# Shaping a minibinder against a bacterial DUF721 domain-containing protein

The target is a bacterial DUF721 domain-containing protein.

Target sequence: MTKPRTSTTRELFGIIGKFPNASKIQAQWNAYFKKEGIDAFMDRYKTSVENLPERLSEMFHFDRRMYLVGSDLQEAIIPLLDELDEMAQNKGKVNVILNRKGVFSGKYEVDLSAKKLLS

Starting minibinder: QRYRENEEIDESMQRLLKKIEKLLEKLKKKGNLTSSKVIEALREFLANQPGADEIGPSEPNDDDDDGEIVFGEVLVDFKGKKYWIYFEIEQ

Predicted structure:
Amino acid sequence: MTKPRTSTTRELFGIIGKFPNASKIQAQWNAYFKKEGIDAFMDRYKTSVENLPERLSEMFHFDRRMYLVGSDLQEAIIPLLDELDEMAQNKGKVNVILNRKGVFSGKYEVDLSAKKLLS
Amino acid sequence: QRYRENEEIDESMQRLLKKIEKLLEKLKKKGNLTSSKVIEALREFLANQPGADEIGPSEPNDDDDDGEIVFGEVLVDFKGKKYWIYFEIEQ
């Protein structure tokens, strides 16, 4: 499918950091959005520990709703967040970041599927 | 949030999207695509389009780009209105 789409109200999601199957995760999330009629898009953003602050600044300025965080960044991102859920605090790792009007909450979730995280 | 239909767009934006579609079809025929390659081609194309300004977002991640579908997005200010333009290309 090569037809481009546009929206001024689309919700944005991102994958940052290393995942064994990042492109497959992205495809599964975007397929879920289509199936459920959700006006959203999952992208992959090149990210290192060095540019984590820039990625979070973009999360704020572009109003990205959520990041899935790969293993190489899960500890390093914690000092940049405003809140941690109990599981993230216990594990010392974050694999999900939620952005609520610039308040960044870190979570550790067992299941990173769109169905689980958006239901 | 429930999916919203594409907003009603004027004729000039419709023409821009048609041109982008043709670019994407050309790139698909070349094969061996990555998100970076498509986005760089889009940025070059948009830089030459009257009324198109400001292009985001972050640099795409190609490190694990071995899937059958290439995804990406750009933010375009076109004639004073911001549009997220996104694509998915099966290869």
């Amino acid at each position: 499918m090569t037809k481009p789409r546009t929206s001024t109200t689309r919700e944005l999601f991102g994958i940052i950091g290393k995942f064994p199957n990042a492109s497959k995760i992205q495809a599964q999330w975007n397929a879920y959005f289509k199936k459920e009629g959700i006006d959203a898009f999952m992208d992959r953003y090149k990210t290192s520990v060095e540019n984590l602050p820039e990625r979070l600044s973009e999360m704020f300025h572009f109003d990205r709703r959520m990041y899935l965080v790969g293993s190489d960044l899960q500890e390093a991102i914690i000092p940049l967040l405003d809140e941690l859920d109990e599981m993230a605090q216990n594990k010392g790792k974050v694999n999900v970041i939620l952005n609520r009007k610039g308040v960044f909450s870190g979570k550790y979730e067992v299941d990173l599927s769109a169905k689980k995280l958006l239901s | 949030q429930r999916y919203r239909e594409n907003e009603e767009i004027d004729e000039s934006m419709q023409r821009l999207l048609k041109k982008i579609e043709k670019l994407l079809e050309k790139l698909k025929k070349k094969g061996n695509l990555t998100s970076s390659k498509v986005i760089e081609a889009l940025r070059e194309f948009l830089a030459n389009q009257p009324g198109a300004d400001e292009i985001g977002p972050s640099e795409p991640n190609d490190d694990d780009d071995d899937g059958e579908i290439v995804f990406g997005e750009v933010l375009v200010d076109f004639k004073g209105k911001k549009y997220w333009i996104y694509f998915e290309i099966e290869q």

All structures and outcomes here are computed rather than measured, so every statement about binding is a prediction.

## Round 1: E90→V

The binder's E90, on its third strand, only grazes target M1. Predicted engagement of the target persists essentially unchanged with valine. V90 grazes the same methionine, so the position probably lies too far out for its charge to matter. The starting sequence remains the working design.

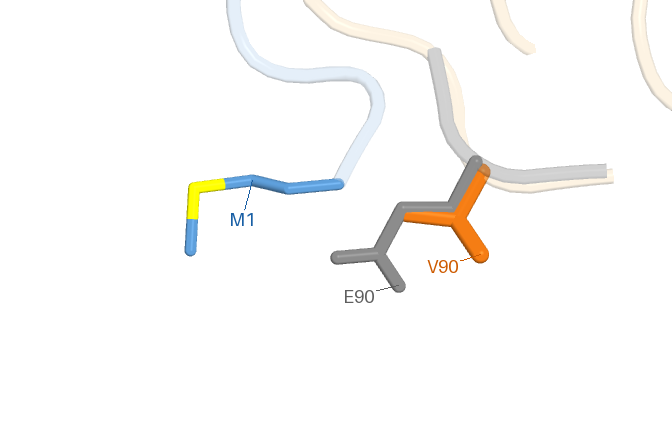
E90→V beside target M1, with the old side chain in gray, the new one in orange and the target in blue. In every panel, a dashed line is a polar contact in that particular model; only those that persist from model to model count as bonds in the text.

## Round 2: F71→Y

On the binder's second strand, F71 packs against target Q26, A27, N30 and F41. Tyrosine is predicted to be affinity-neutral and is not kept. Its ring meets the same residues, suggesting that the site has room for a hydroxyl but gains little from it. Binder E73 loses its salt bridge to target R10 without evident cost.

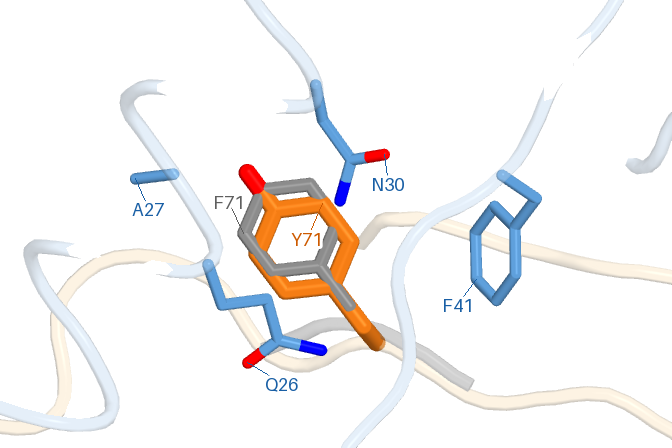
F71→Y with target Q26, A27, N30 and F41.

## Round 3: N61→D and F71→L

The binder's loop residue N61 hydrogen-bonds to target R44 and rests against R44, Y45 and K46, while F71 lies against target F41 and its neighbors. The model says this pair of mutations weakens the interface, and both are dropped. The variant has no reliable bound arrangement whose contacts can be read. Leucine may replace a broad, flat ring poorly, but this round cannot separate that effect from the new charge at 61.

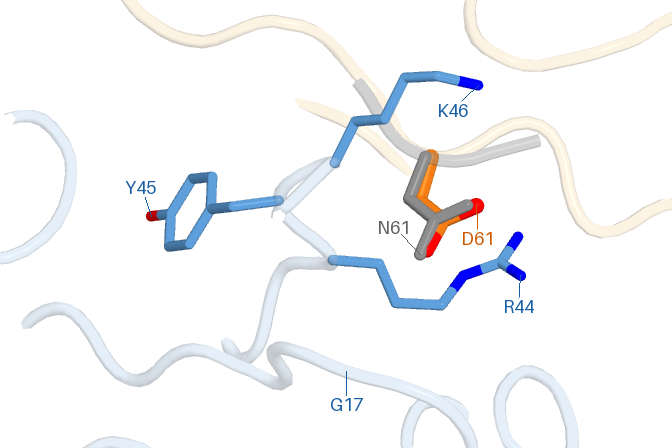
N61→D with target G17, R44, Y45 and K46.

## Round 4: Y3→K and N61→T

Near the binder's N-terminus, Y3 leans on target I38 and D39; N61 pairs its backbone with target R44. In the double variant, the predicted hold on the target is about the same, and neither mutation is kept. K3 finds no lasting partner, and T61 only brushes target D43, R44 and K46. Binder E59 trades a backbone bond with target K46 for a salt bridge with R64, so the loop may compensate by rearranging.

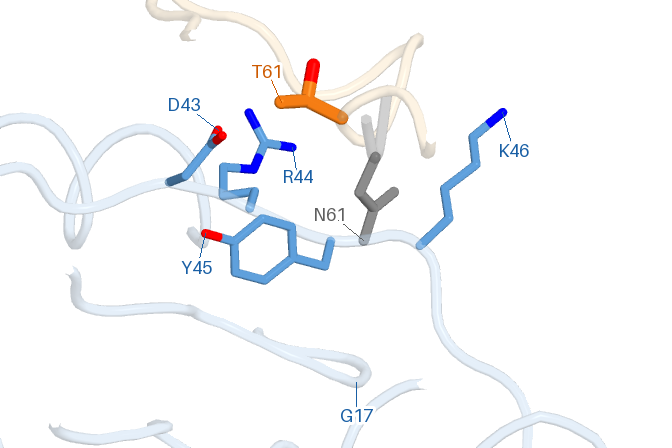
N61→T with target G17, D43, R44, Y45 and K46.

## Round 5: R4→G

The binder's R4 sits in the N-terminal loop, in faint contact with target D39. With glycine, predicted affinity probably stays level with the working design, which is retained. The contact disappears, suggesting that these opposite charges were too loosely associated to contribute much.

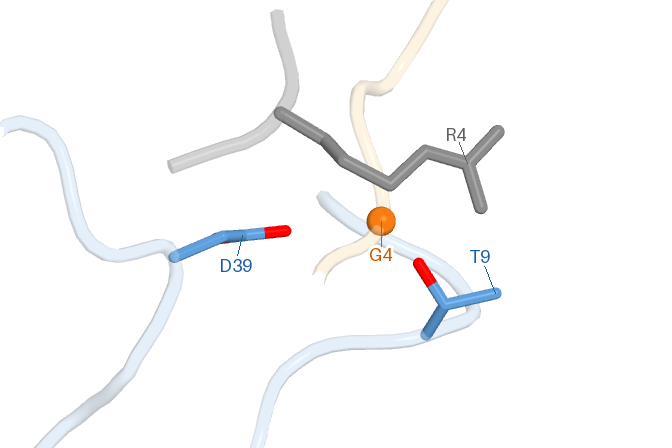
R4→G near target T9 and D39, with the old binder laid onto the new pose.

## Round 6: R2→K and Y3→L

Binder R2 has no persistent partner, while Y3 lies on target I38 and D39. Modelled engagement is little changed in this variant, and it is set aside. Neither K2 nor L3 settles on the target. As in round 4, the tyrosine's packing appears dispensable.

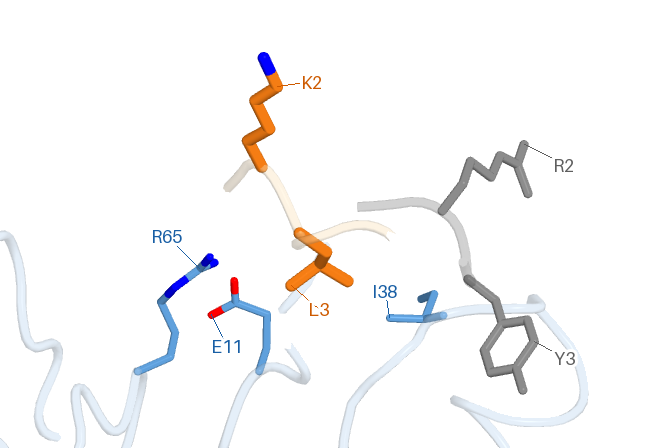
R2→K and Y3→L with target E11, I38 and R65, the old binder laid onto the new pose.

## Round 7: G56→H

G56 lies in a binder loop and makes no steady contact with the target. Histidine is predicted to be affinity-enhancing, and G56→H enters the working design. H56 makes no steady contact either, so the contacts do not explain the gain. Replacing a flexible glycine might restrain the loop that carries binder S58 and N61 to the target, but that is conjecture.

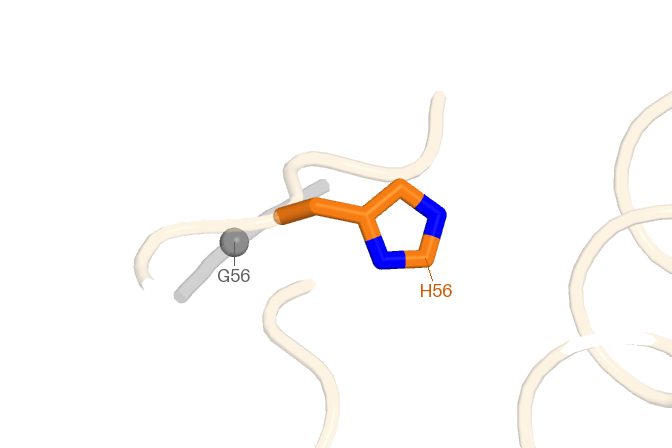
G56→H, with no target residue close enough to be drawn.

## Round 8: F71→Q

Glutamine replaces the binder ring that spans target Q26, A27, N30 and F41. The model says this greatly weakens the interface, and F71 stays. Q71 hydrogen-bonds to N30 and still touches F41, but gives up Q26 and A27. The new bond apparently cannot repay the lost packing, perhaps because an amide must shed water to occupy a site that a ring covers cheaply.

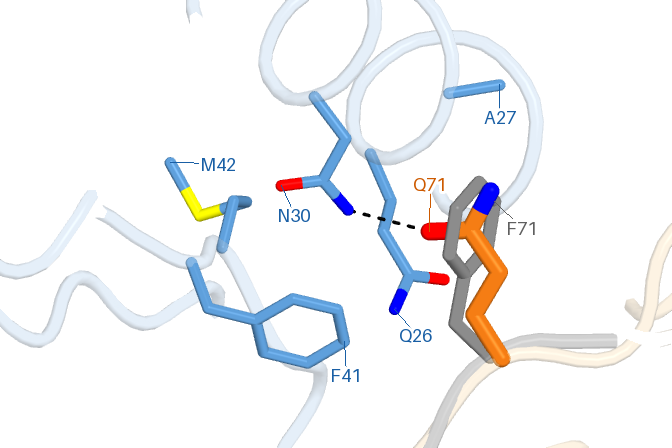
F71→Q with target Q26, A27, N30, F41 and M42.

## Round 9: Q1→R and R4→Y

In the working design, binder Q1 rests on target I38, and R4 skims target T9 and D39. With both mutations, the computed hold is essentially unchanged, and neither is adopted. R1 leaves the surface, while Y4 settles against target G37, I38 and D39. The tail seems able to swap one shallow contact for another with little consequence.

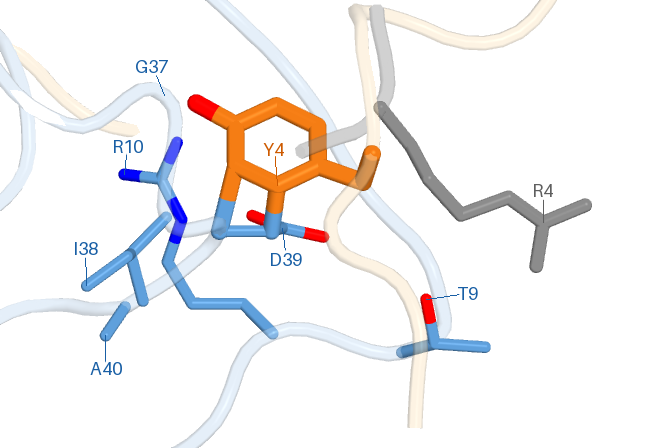
R4→Y with target T9, R10, G37, I38, D39 and A40.

## Round 10: E5→Q and F71→M

The binder's E5 forms a salt bridge with the target's R5, and F71 occupies its patch beside target F41. This variant's predicted affinity probably sinks below that of the working design, so it is discarded. Q5 loses the bridge, whereas M71 reaches all the ring's former partners. The missing charge, a flexible chain filling the site less snugly than a ring, or both could be responsible.

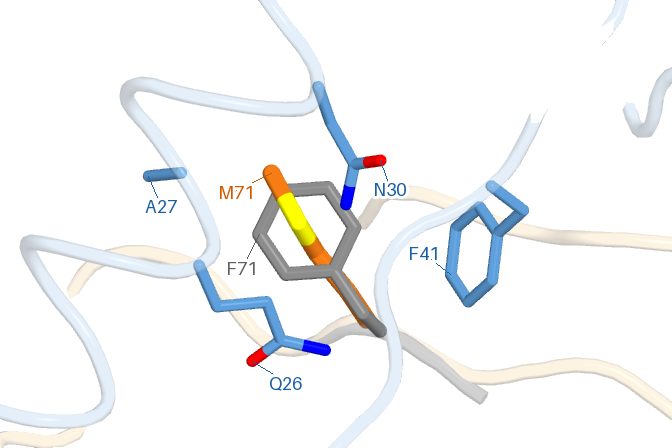
F71→M with target Q26, A27, N30 and F41.

## Round 11: Y86→F

Y86, on the binder's third strand, pairs its backbone with target R5 and packs against R5, R10 and F41. Predicted engagement intensifies with phenylalanine, which joins H56 in the working design. F86 keeps the backbone bond and the contacts with R10 and F41, but exchanges packing on R5 for target L12. Removing a hydroxyl with no evident partner may let the ring settle toward this nonpolar neighbor. The gain comes even though binder L17 leaves target T6 and binder W84 loses its backbone bond to target S7.

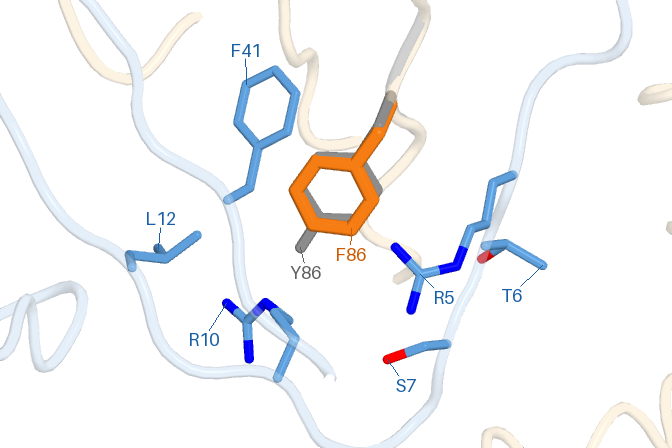
Y86→F with target R5, T6, S7, R10, L12 and F41.

## Round 12: L17→Q and E88→R

L17, in the binder's first helix, packs on target P4, and E88, on the third strand, forms a salt bridge with target K34. The pair is predicted to be strongly affinity-reducing and is rejected. No dependable bound structure emerges. Arginine would put a positive charge opposite K34, and glutamine would make a nonpolar contact polar; either could be costly.

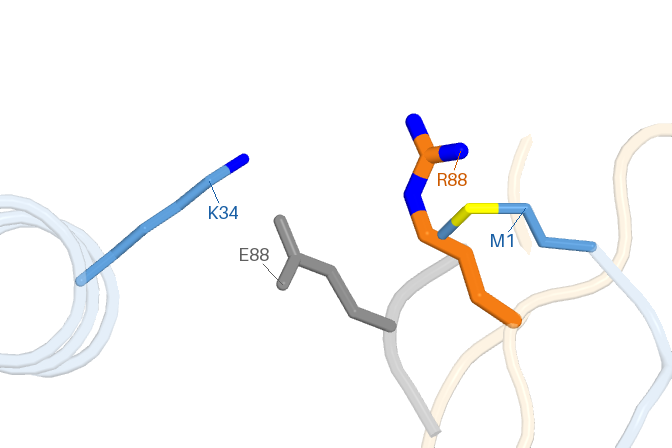
E88→R with target M1 and K34.

## Round 13: E5→L and F86→H

Binder E5 now rests against target S7, while F86 contacts target R10, L12 and F41. The model says these mutations leave the interface about as strong as before, and the working design stands. L5 has no stable partner. H86 loses L12 but hydrogen-bonds to R10, and binder L17 and W84 recover their contacts with target T6 and S7. A polar group that engages the arginine may offset lost nonpolar packing.

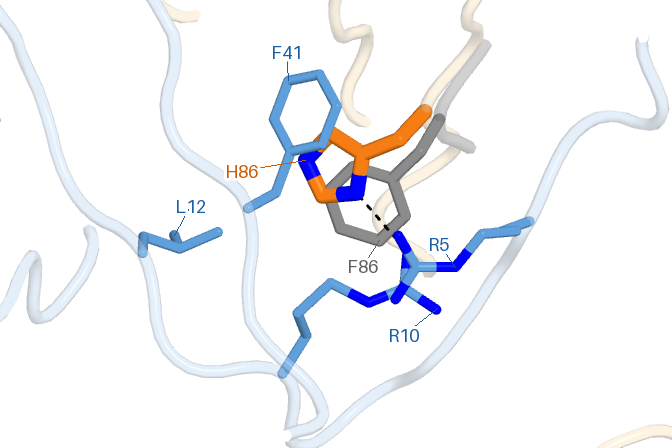
F86→H with target R5, R10, L12 and F41.

## Round 14: N61→D

Aspartate now comes alone to binder position 61, where asparagine lies along target R44, Y45 and K46. The predicted hold on the target is about unchanged, and N61 stays. D61 preserves the contacts and adds a salt bridge to R44, an attraction perhaps cancelled by the cost of displacing water. This points toward F71→L as the trouble in round 3, although the surrounding sequence has since changed.

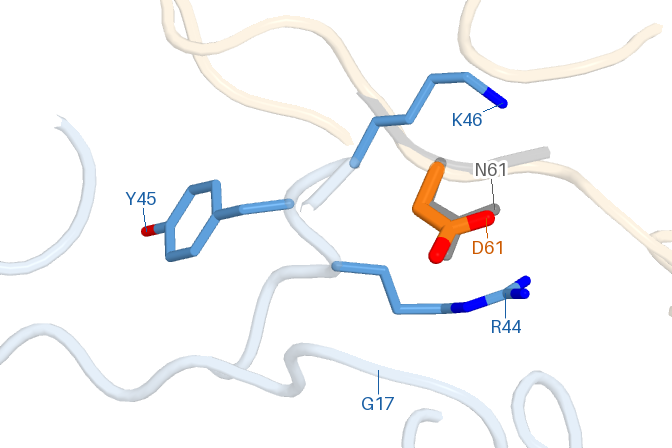
N61→D with target G17, R44, Y45 and K46.

## Round 15: E7→I and F86→Y

The binder's loop residue E7 just reaches target T6, and F86 sits against target R10, L12 and F41. With these mutations, predicted affinity probably falls below that of the working design, and neither is kept. I7 makes no lasting contact, and Y86 lacks the packing on L12. This mirrors round 11 and suggests that the hydroxyl is unhelpful, though E7→I may share the cost.

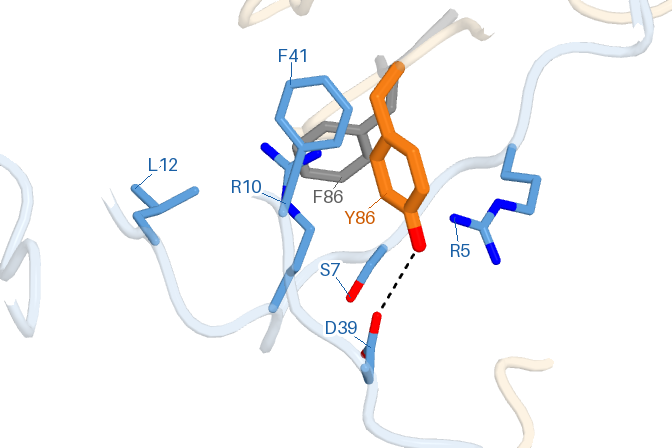
F86→Y with target R5, S7, R10, L12, D39 and F41.

## Round 16: E73→D and E88→K

On the binder's second strand, E73 packs against target F41, D43 and Y45 and hydrogen-bonds to Y45, despite the like charge of D43. Binder E88 pairs with target K34. Predicted engagement wanes sharply in the double variant, which is abandoned. Its placement on the target is too uncertain to interpret. Aspartate may be too short to reach Y45, but the feature shared with round 12 is a positive charge at 88, making repulsion from K34 a plausible, unisolated cause.

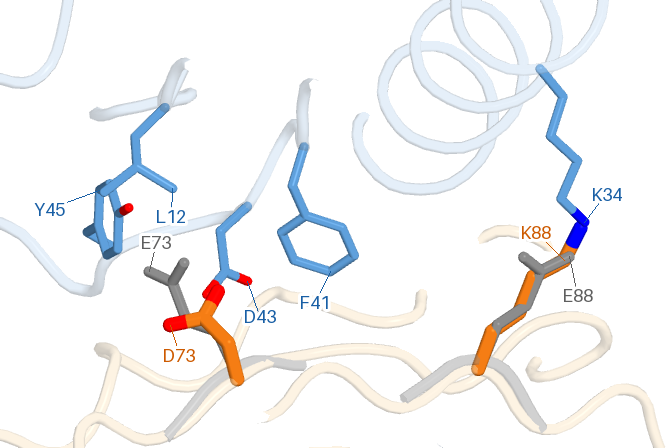
E73→D and E88→K with target L12, K34, F41, D43 and Y45, the variant laid onto the earlier design's pose.

## Round 17: D65→E and W84→G

Binder D65 forms a salt bridge from its loop to target R44. W84, on the third strand, covers target L12 and F62 and bonds through its backbone to target T6. The combination is predicted to reduce affinity severely and is not carried forward.

E65 keeps the bridge, and G84 makes backbone bonds to T6 and S7, but the tryptophan's packing is gone. That loss is the likelier cause, and glycine may also loosen the strand. Binder D63 and E73 additionally lose their polar links to target K46 and Y45, respectively.

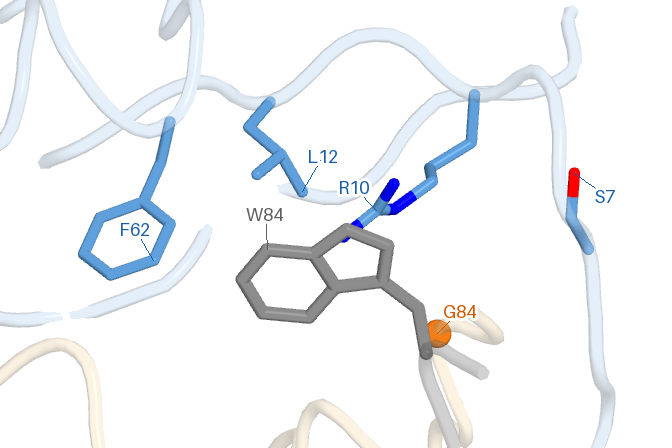
W84→G with target S7, R10, L12 and F62.

## Round 18: R2→K and F86→E

Binder R2 now leans on target I38, and F86 packs against target R10, L12 and F41. The model says these mutations strengthen the interface, and both enter the working design.

K2 only skirts target G37 and D39, although binder Q1 and Y3 gain packing nearby. E86 gives up L12, but keeps its backbone bond to target R5, packs on R5 and F41, and forms a salt bridge with R10. That bridge is the most plausible source of the gain, since R2→K was part of a neutral pair in round 6, but neither mutation is tested alone.

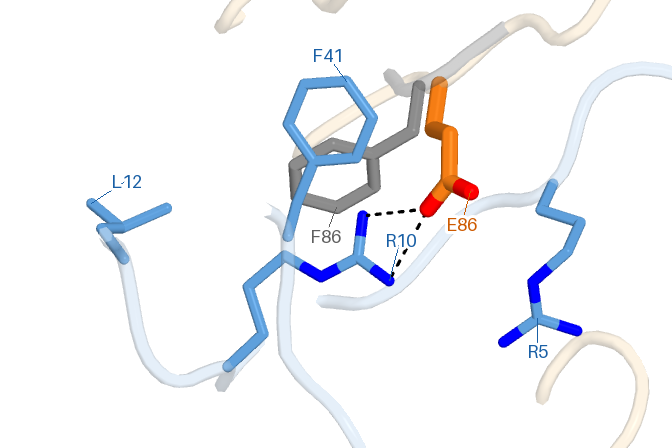
F86→E with target R5, R10, L12 and F41.

## What the target asks of a binder

The best design carries R2→K, G56→H and Y86→E, the last by way of phenylalanine. Its modelled interface is confident, and it is predicted to bind far better than the start.

Final sequence: QKYRENEEIDESMQRLLKKIEKLLEKLKKKGNLTSSKVIEALREFLANQPGADEIHPSEPNDDDDDGEIVFGEVLVDFKGKKYWIEFEIEQ

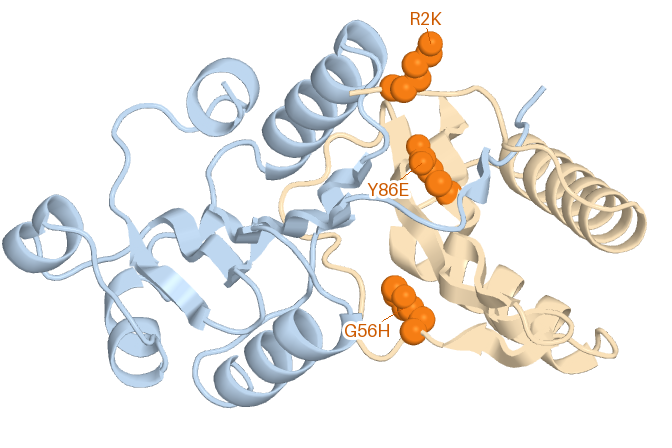
The final complex, with the target in pale blue, the binder in pale orange and side chains that differ from the start as orange spheres.

The predictions favor a binder whose third strand pairs with the backbone of target R5 to S7, flanked by large nonpolar side chains. Binder position 71 does best with an aromatic ring, phenylalanine or tyrosine, against target Q26, A27, N30 and F41. Tryptophan at 84 appears important for covering target L12 and F62. The binder's first helix also packs along target T2 to T6, though this contact is little tested.

Among charges, the predictions favor glutamate at binder 86 facing target R10 and at 88 facing target K34. At 86, phenylalanine reaching target L12 or histidine bonding to R10 also serves, while tyrosine fares less well. Histidine at 56 is favored for reasons the contacts leave open. The binder's first few residues and positions 61 and 90 appear tolerant.

The changes to avoid are glutamine at 71 and, on the evidence of paired mutations, leucine or methionine there, glycine at 84 and a positive charge at 88. An added hydrogen bond or salt bridge does not by itself ensure a predicted gain, least of all when it costs the packing of a well-placed ring at 71.